Student: The target is bacterial S-adenosylmethionine tRNA ribosyltransferase.

Target sequence: MDGGARLEQAIGELLDLRRPGTTICPSEAARRVDPAEWRELMPAARAAAGRLAAAGQVEVTQGGVVVDVATARGPVRIRRPEG

Starting minibinder: LEELARAIKELLTEYGVEITFEEALHQVEDFDYYLPLGVSAVDLVQSLMEMYKDDIKDKKTRKRVFKKILKLMEKFMGVEITPEDWAEVDKMYQ

A model of the two together, with the target as the first chain:
């Protein structure tokens, strides 16, 4: 399985394990996939969040406002869409 | 980074927020990841403070904690906190 697909799976798993309405960050997904090399996975983890957002499966936010992870600088939160 | 994580954990405990050492360490490791990429210390602490906004409801108290975390970053990570940075924090909490 390529690293992007594993990171998408990790994001989904973490959100499913958490209480509804909670958020995670890309580094949590990266650490879940490879705790020793999570820093190397950060660009891929952010990209994976972006693909899930484009598919309507998550929202990426900064300060509670939905943003495009491709252009956002710095820490972001990932959450399930509010229904 | 462990020294800063311990200091942040202790600081948050003082203000009624309990996190594990591992949680604190992961936050600090994220700071370490983003700083070389050009993300400002103020933006990093702002992101951290958003996680605890409902736990520390008093605005003046949040400002104090924000500034204390910036001082810890200056001490343990060698980050320069400029007069413009301090002014930005003051504006956030007007």
């Amino acid at each position: 399985m390529d690293g992007g697909a594993r990171l998408e799976q990790a994001i989904g798993e973490l959100l499913d394990l958490r209480r509804p309405g909670t958020t995670i960050c890309p580094s949590e997904a990266a650490r879940r996939v490879d705790p020793a090399e999570w820093r190397e996975l950060m660009p891929a983890a952010r990209a994976a969040a972006g693909r899930l957002a484009a598919a309507g499966q998550v929202e990426v936010t900064q300060g509670g406002v939905v943003v495009d992870v491709a252009t956002a600088r710095g820490p972001v939160r990932i959450r399930r869409p509010e229904g | 980074l462990e020294e800063l994580a311990r200091a942040i954990k202790e600081l948050l405990t003082e203000y009624g927020v309990e996190i594990t050492f591992e949680e604190a360490l992961h936050q600090v490791e994220d700071f370490d990841y983003y700083l070389p990429l050009g993300v400002s210390a103020v933006d990093l602490v702002q992101s951290l403070m958003e996680m605890y906004k409902d736990d520390i409801k008093d605005k003046k108290t949040r400002k104090r904690v924000f500034k204390k975390i910036l001082k810890l970053m200056e001490k343990f990570m060698g980050v320069e906190i400029t007069p413009e940075d301090w002014a930005e924090v003051d504006k956030m909490y007007q």

Tutor: All structures and outcomes here are model predictions, untested by experiment.

Student: What consequence does Y34V/L44W in the binder have for binding?

Tutor: Predicted binding becomes much weaker. Binder Y34 hydrogen-bonds to target R46 and lies against target G74 and P75, while binder L44 also touches that proline. The variant cannot be placed reliably. Valine may leave a gap, or tryptophan may crowd the proline.

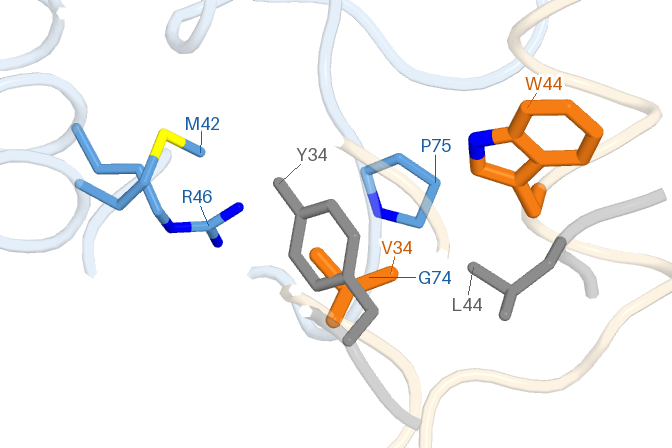
Y34V/L44W near target M42, R46, G74 and P75, with old side chains gray, new ones orange and target residues blue. In every panel, a dashed line is a polar contact in that particular model; the text follows the consensus of the predictions, so the two can differ.

Student: What is your best estimate for D30N/D32E?

Tutor: It weakens binding, by this estimate. Binder N30 keeps the hydrogen bond to target S27 but loses the salt bridge to target R31. Binder E32 still pairs with target R39, so the missing charge at 30 is the likelier cause.

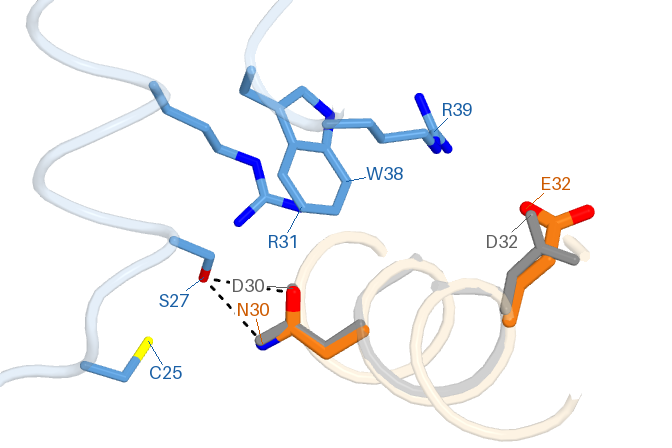
D30N/D32E near target S27, R31 and R39.

Student: How does E23A/L25Y stack up against the best design so far?

Tutor: Roughly level, as modelled. Both positions are in the binder's second helix, but neither steadily touches the target before or after. The starting design stays.

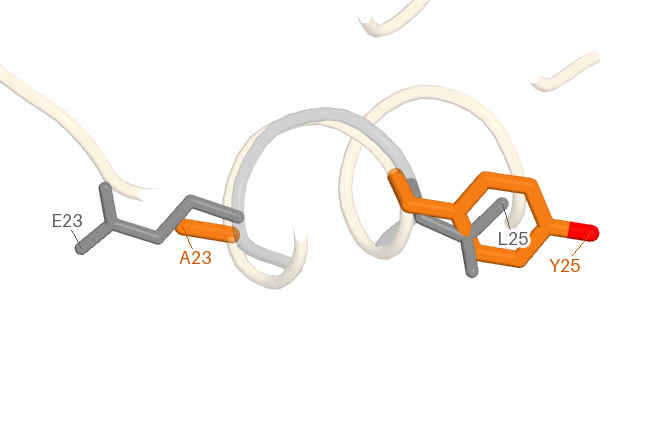
E23A/L25Y, with no target residue close enough to draw.

Student: What does D30N/L37V do to binding?

Tutor: Predicted binding becomes weaker. Binder position 37 hydrogen-bonds to target R73 through the backbone, which valine preserves. D30N again removes the salt bridge to target R31, reinforcing the inference that this arginine needs an acidic partner here.

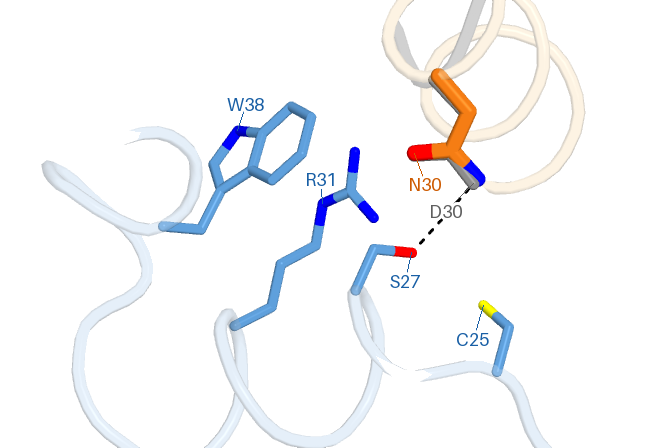
D30N near target C25, S27, R31 and W38.

Student: Would you expect Y33F/Y34L to strengthen, weaken or preserve binding?

Tutor: Weaken it, by this estimate. Binder F33 still rests against target W38, R39 and M42, but binder L34 loses target R46 and G74 and only grazes P75. Elsewhere, binder V39 and D43 gain contact with that proline, while binder E29, D32 and L37 lose their links to target W38, R39 and R73, respectively. Removing the ring at 34 may shift the whole fit.

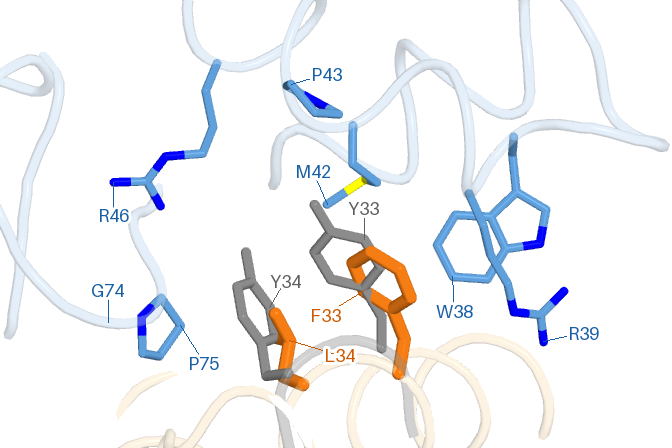
Y33F/Y34L near target W38, R39, M42, R46 and P75.

Student: How does Y33M/S47W compare with the best design so far?

Tutor: Far behind in the prediction, with no dependable bound arrangement. Methionine removes the ring lying against target W38, R39 and M42. In the binder's third helix, tryptophan may be too bulky where serine meets target P75. Either could be responsible.

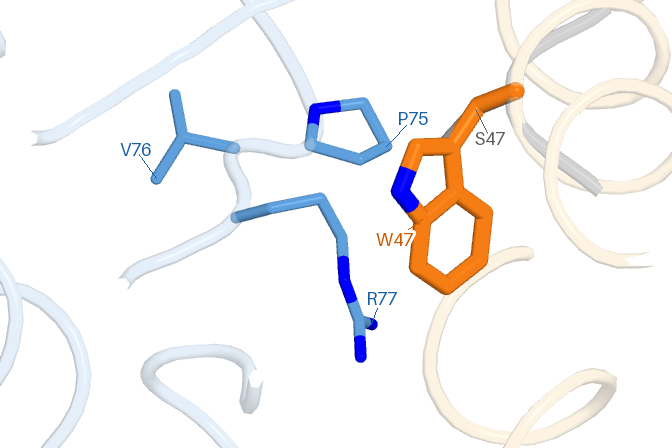
S47W laid onto the earlier design's pose, near target P75, V76 and R77.

Student: What follows from H26Y/Y34F?

Tutor: Modelled binding becomes weaker. Binder Y26 still touches target R31 but loses the backbone hydrogen bond. Binder F34 contacts target M42, G74 and P75, yet lacks the hydroxyl that bonded to R46. Binder Y33 also loses target W38. A new hydrogen bond from binder E50 to the backbone of target G64 apparently does not compensate.

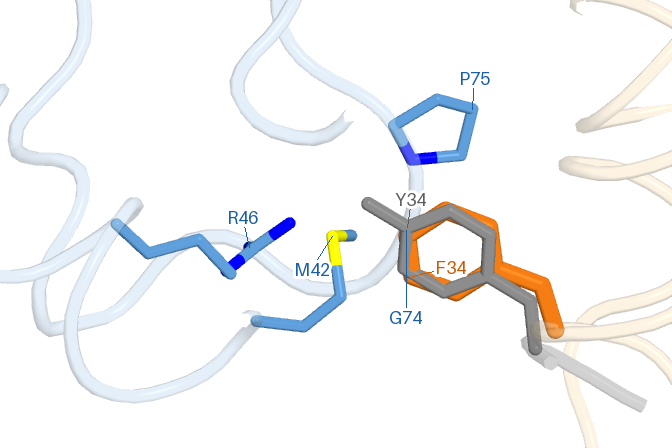
Y34F near target M42, R46, G74 and P75.

Student: Could you estimate the effect of E18D/D32E/V39I/K68L?

Tutor: It preserves binding, by this estimate, and is not kept. Binder positions 18 and 68 make no lasting target contact, and E32 retains the salt bridge to target R39. In the binder's loop, the larger I39 reaches target R73 as well as G74, without evident net benefit.

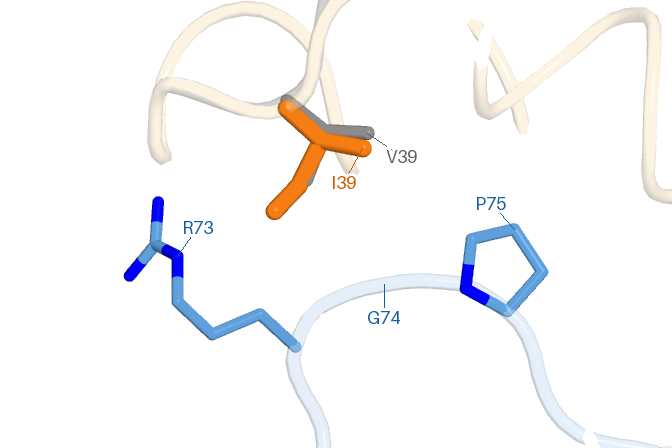
V39I near target R73, G74 and P75.

Student: Where does Y34T/L37F stand against the best design so far?

Tutor: Far behind, as computed, and its position on the target is uncertain. Threonine is probably too short to span target R46, G74 and P75 as tyrosine does. The effect of replacing binder L37, whose backbone bonds to target R73, cannot be separated in this step.

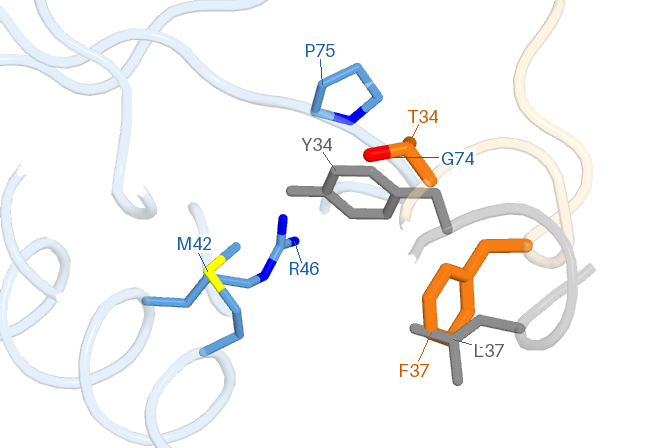
Y34T/L37F near target M42, R46, G74 and P75.

Student: What happens to binding with Y33V/Y34Q?

Tutor: It is predicted to become much weaker, and no convincing complex emerges. The neighboring tyrosines cover a surface running from the target's helical W38 and M42 to its loop at P75. A small branched residue and a flexible amide probably cannot replace those broad rings.

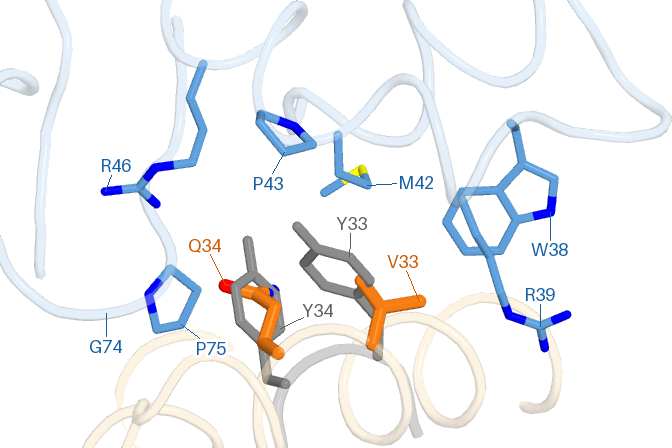
Y33V/Y34Q near target W38, M42, R46 and P75.

Student: What is your estimate for D30N/Y33I?

Tutor: It weakens predicted binding greatly, leaving no trustworthy placement. The charge facing target R31 and the ring against target W38, R39 and M42 disappear together, plausibly loosening adjacent anchors.

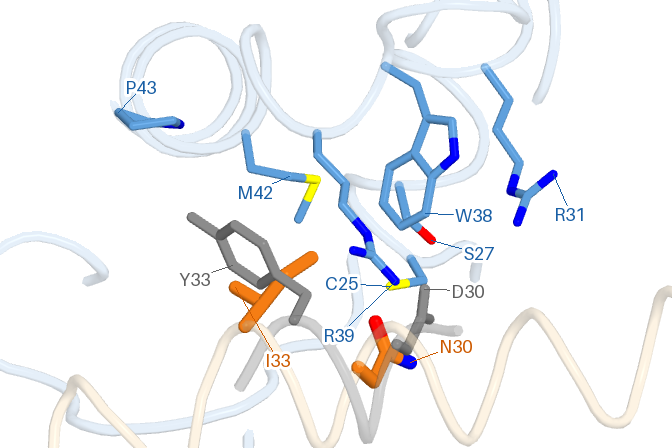
D30N/Y33I near target S27, R31, W38, R39 and M42.

Student: How does E29Q/Y34L/G38Y/S47L stack up?

Tutor: Far behind the best design so far, as modelled. Binder E29 supplies a salt bridge to target R31, which glutamine cannot. Binder G38 bonds to target R73 through its backbone, in a loop that tyrosine might distort. The other mutations alter residues touching target P75. Without a reliable structure, the blame cannot be divided.

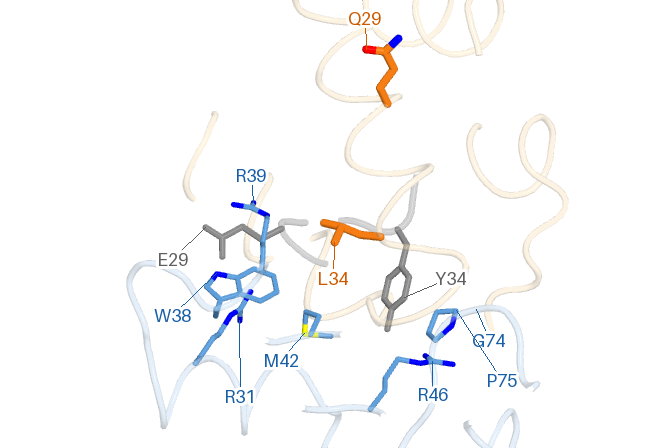
Y34L/E29Q near target R31, W38, R46 and P75.

Student: What consequence does V39I/S47D have?

Tutor: Predicted binding becomes stronger, and both mutations carry forward. Binder D47 keeps serine's contact with target P75 and adds a salt bridge to R77 on a target strand. Binder I39 adds contact with target R73. Since V39I appeared earlier in a level variant, the new charge pair is the likelier explanation, though it is not isolated.

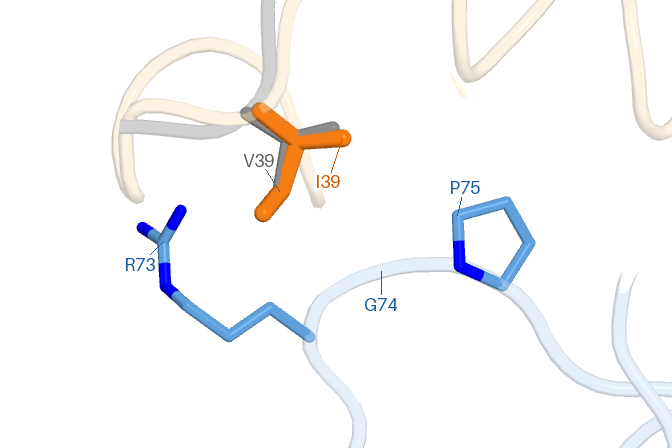
V39I near target R73, G74 and P75.

Student: Would L37W/I39S strengthen, weaken or preserve that design's binding?

Tutor: Weaken it, by this estimate. Binder W37 loses the backbone bond to target R73. Binder S39 only brushes target G74 and P75, whereas isoleucine sits against R73 and G74. Both changes appear to loosen the hold on this target loop.

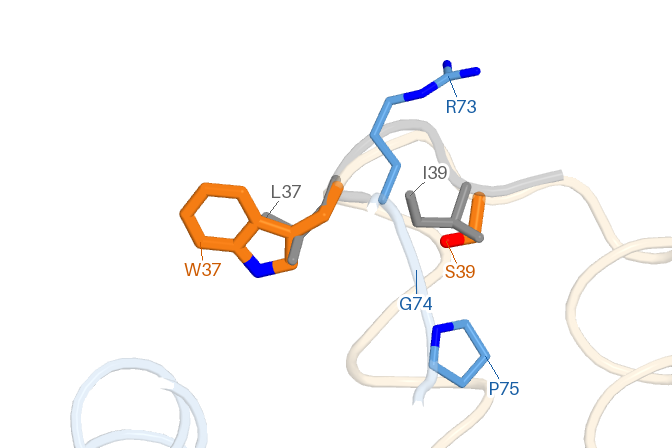
I39S/L37W near target R73, G74 and P75.

Student: How does H26K/Y34I/G38Q/E50L compare with the best design so far?

Tutor: Far behind in the prediction, with no settled binding geometry. Beforehand, binder H26 engages target R31, binder G38 skims target R73, and binder E50 touches target G63. Binder Y34 spans target M42, R46, G74 and P75. Losing its ring fits the earlier pattern, but any of these mutations could contribute.

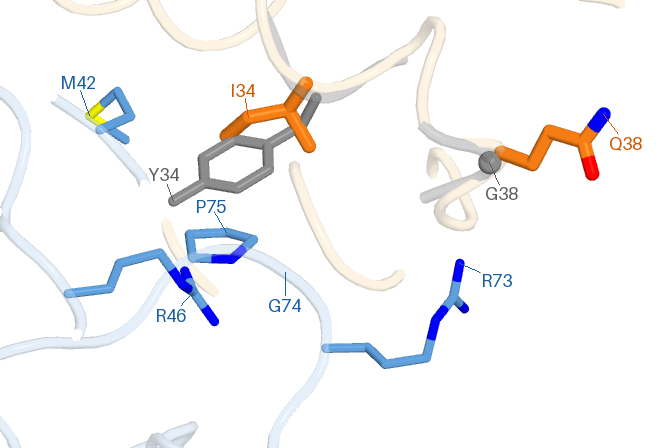
Y34I/G38Q laid onto the earlier design's pose, near target M42, R46, R73 and P75.

Student: What does R6Q/Y34W/D43M/M51A do to binding?

Tutor: Computed binding becomes stronger, and all four mutations carry forward. Binder W34 trades the hydrogen bond to target R46 for packing against it, while retaining M42, G74 and P75. Binder M43 meets target P75 more fully than aspartate did. Shortening binder M51 reduces contact with target R77, binder E50 loses target G63, and position 6 makes no steady contact. The broader ring plausibly suits this patch, but cannot take sole credit.

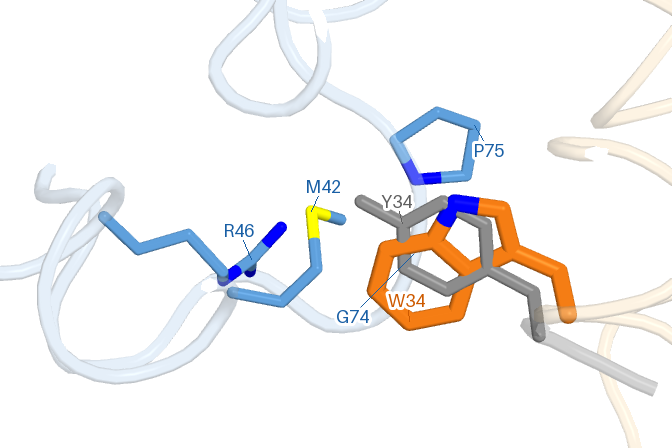
Y34W near target M42, R46, G74 and P75.

Student: What is your best estimate for Q27H/L37F?

Tutor: It strengthens binding, by this estimate, and both mutations are kept. Binder position 27 has no steady target contact either way, and F37 keeps leucine's backbone bond to target R73. Binder E50 gains contact with target R77, while binder M43 loses target P75. These contacts do not clearly explain the gain.

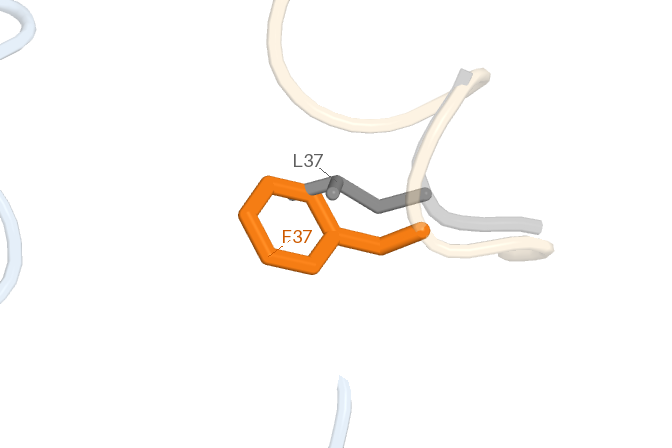
L37F, with no target residue close enough to draw.

Student: How does Y33H/L44F stack up against the best design so far?

Tutor: Far behind, as modelled. Binder H33 keeps target W38 and M42 but loses R39, and binder F44 gives up leucine's contact with target P75. Binder W34 also loses target M42. New hydrogen bonds from binder E50 to target T61 and G63 apparently cannot offset the poorer packing.

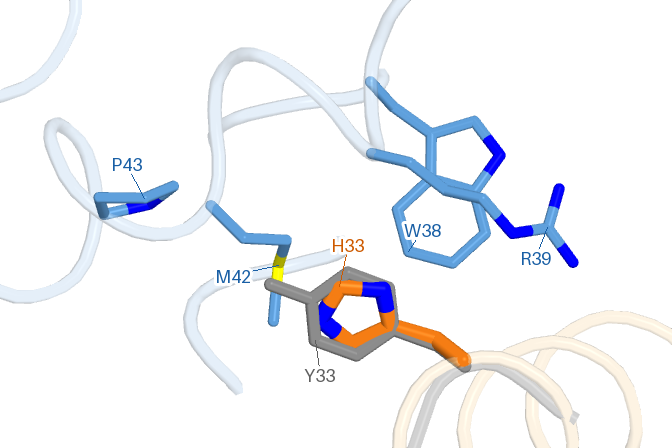
Y33H near target W38, R39, M42 and P43.

Student: What consequence does V17A/E74K have?

Tutor: Essentially none; predicted binding is about unchanged, and neither mutation is kept. Binder positions 17, in a loop, and 74, in the fourth helix, have no stable target contact before or after.

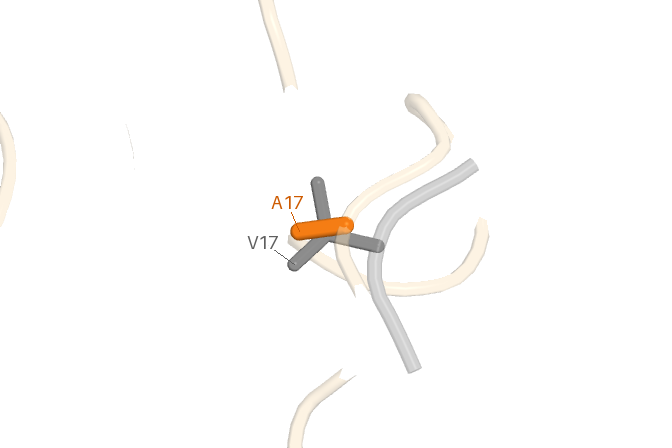
V17A, with no target residue close enough to draw.

Student: Which design is best overall?

Tutor: The one carrying R6Q/Q27H/Y34W/L37F/V39I/D43M/S47D/M51A. It is predicted to bind far better than the start, with a confidently modelled interface.

Its sequence: LEELAQAIKELLTEYGVEITFEEALHHVEDFDYWLPFGISAVMLVQDLMEAYKDDIKDKKTRKRVFKKILKLMEKFMGVEITPEDWAEVDKMYQ

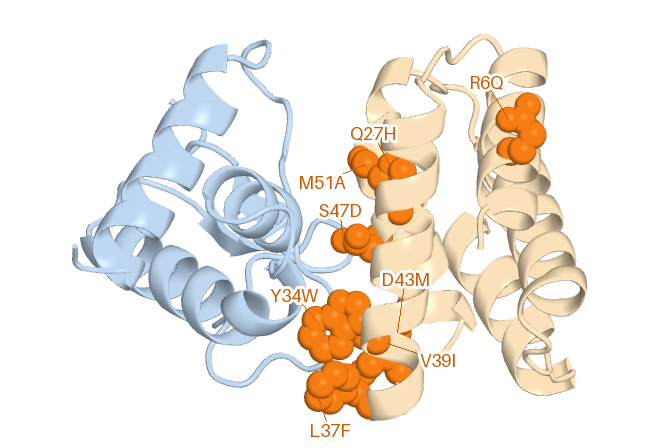
The final complex, with the target pale blue, the binder pale orange and side chains that differ from the start as orange spheres.

Student: What does this target want from a binder?

Tutor: The predictions favor an aromatic center flanked by acids. On the binder's second helix, Y33 covers target W38, R39 and M42, while a large ring at 34, tryptophan in the best design, covers target M42, R46, G74 and P75. Binder E29 and D30 pair with target R31, supported by binder H26, and binder D47 pairs with target R77.

Along the target's R73 to P75 loop, they favor a backbone hydrogen bond from binder F37 and aliphatic side chains at binder 39 and 44. Binder Q46 and E50 add contacts with target G63 and R77, respectively.

They disfavor nonaromatic residues at binder 33 or 34, neutralizing D30, and bulky rings at 44, although these lessons come from combined mutations. Changing only positions without target contacts can go either unnoticed or unrewarded in the predictions, so the interface deserves attention first.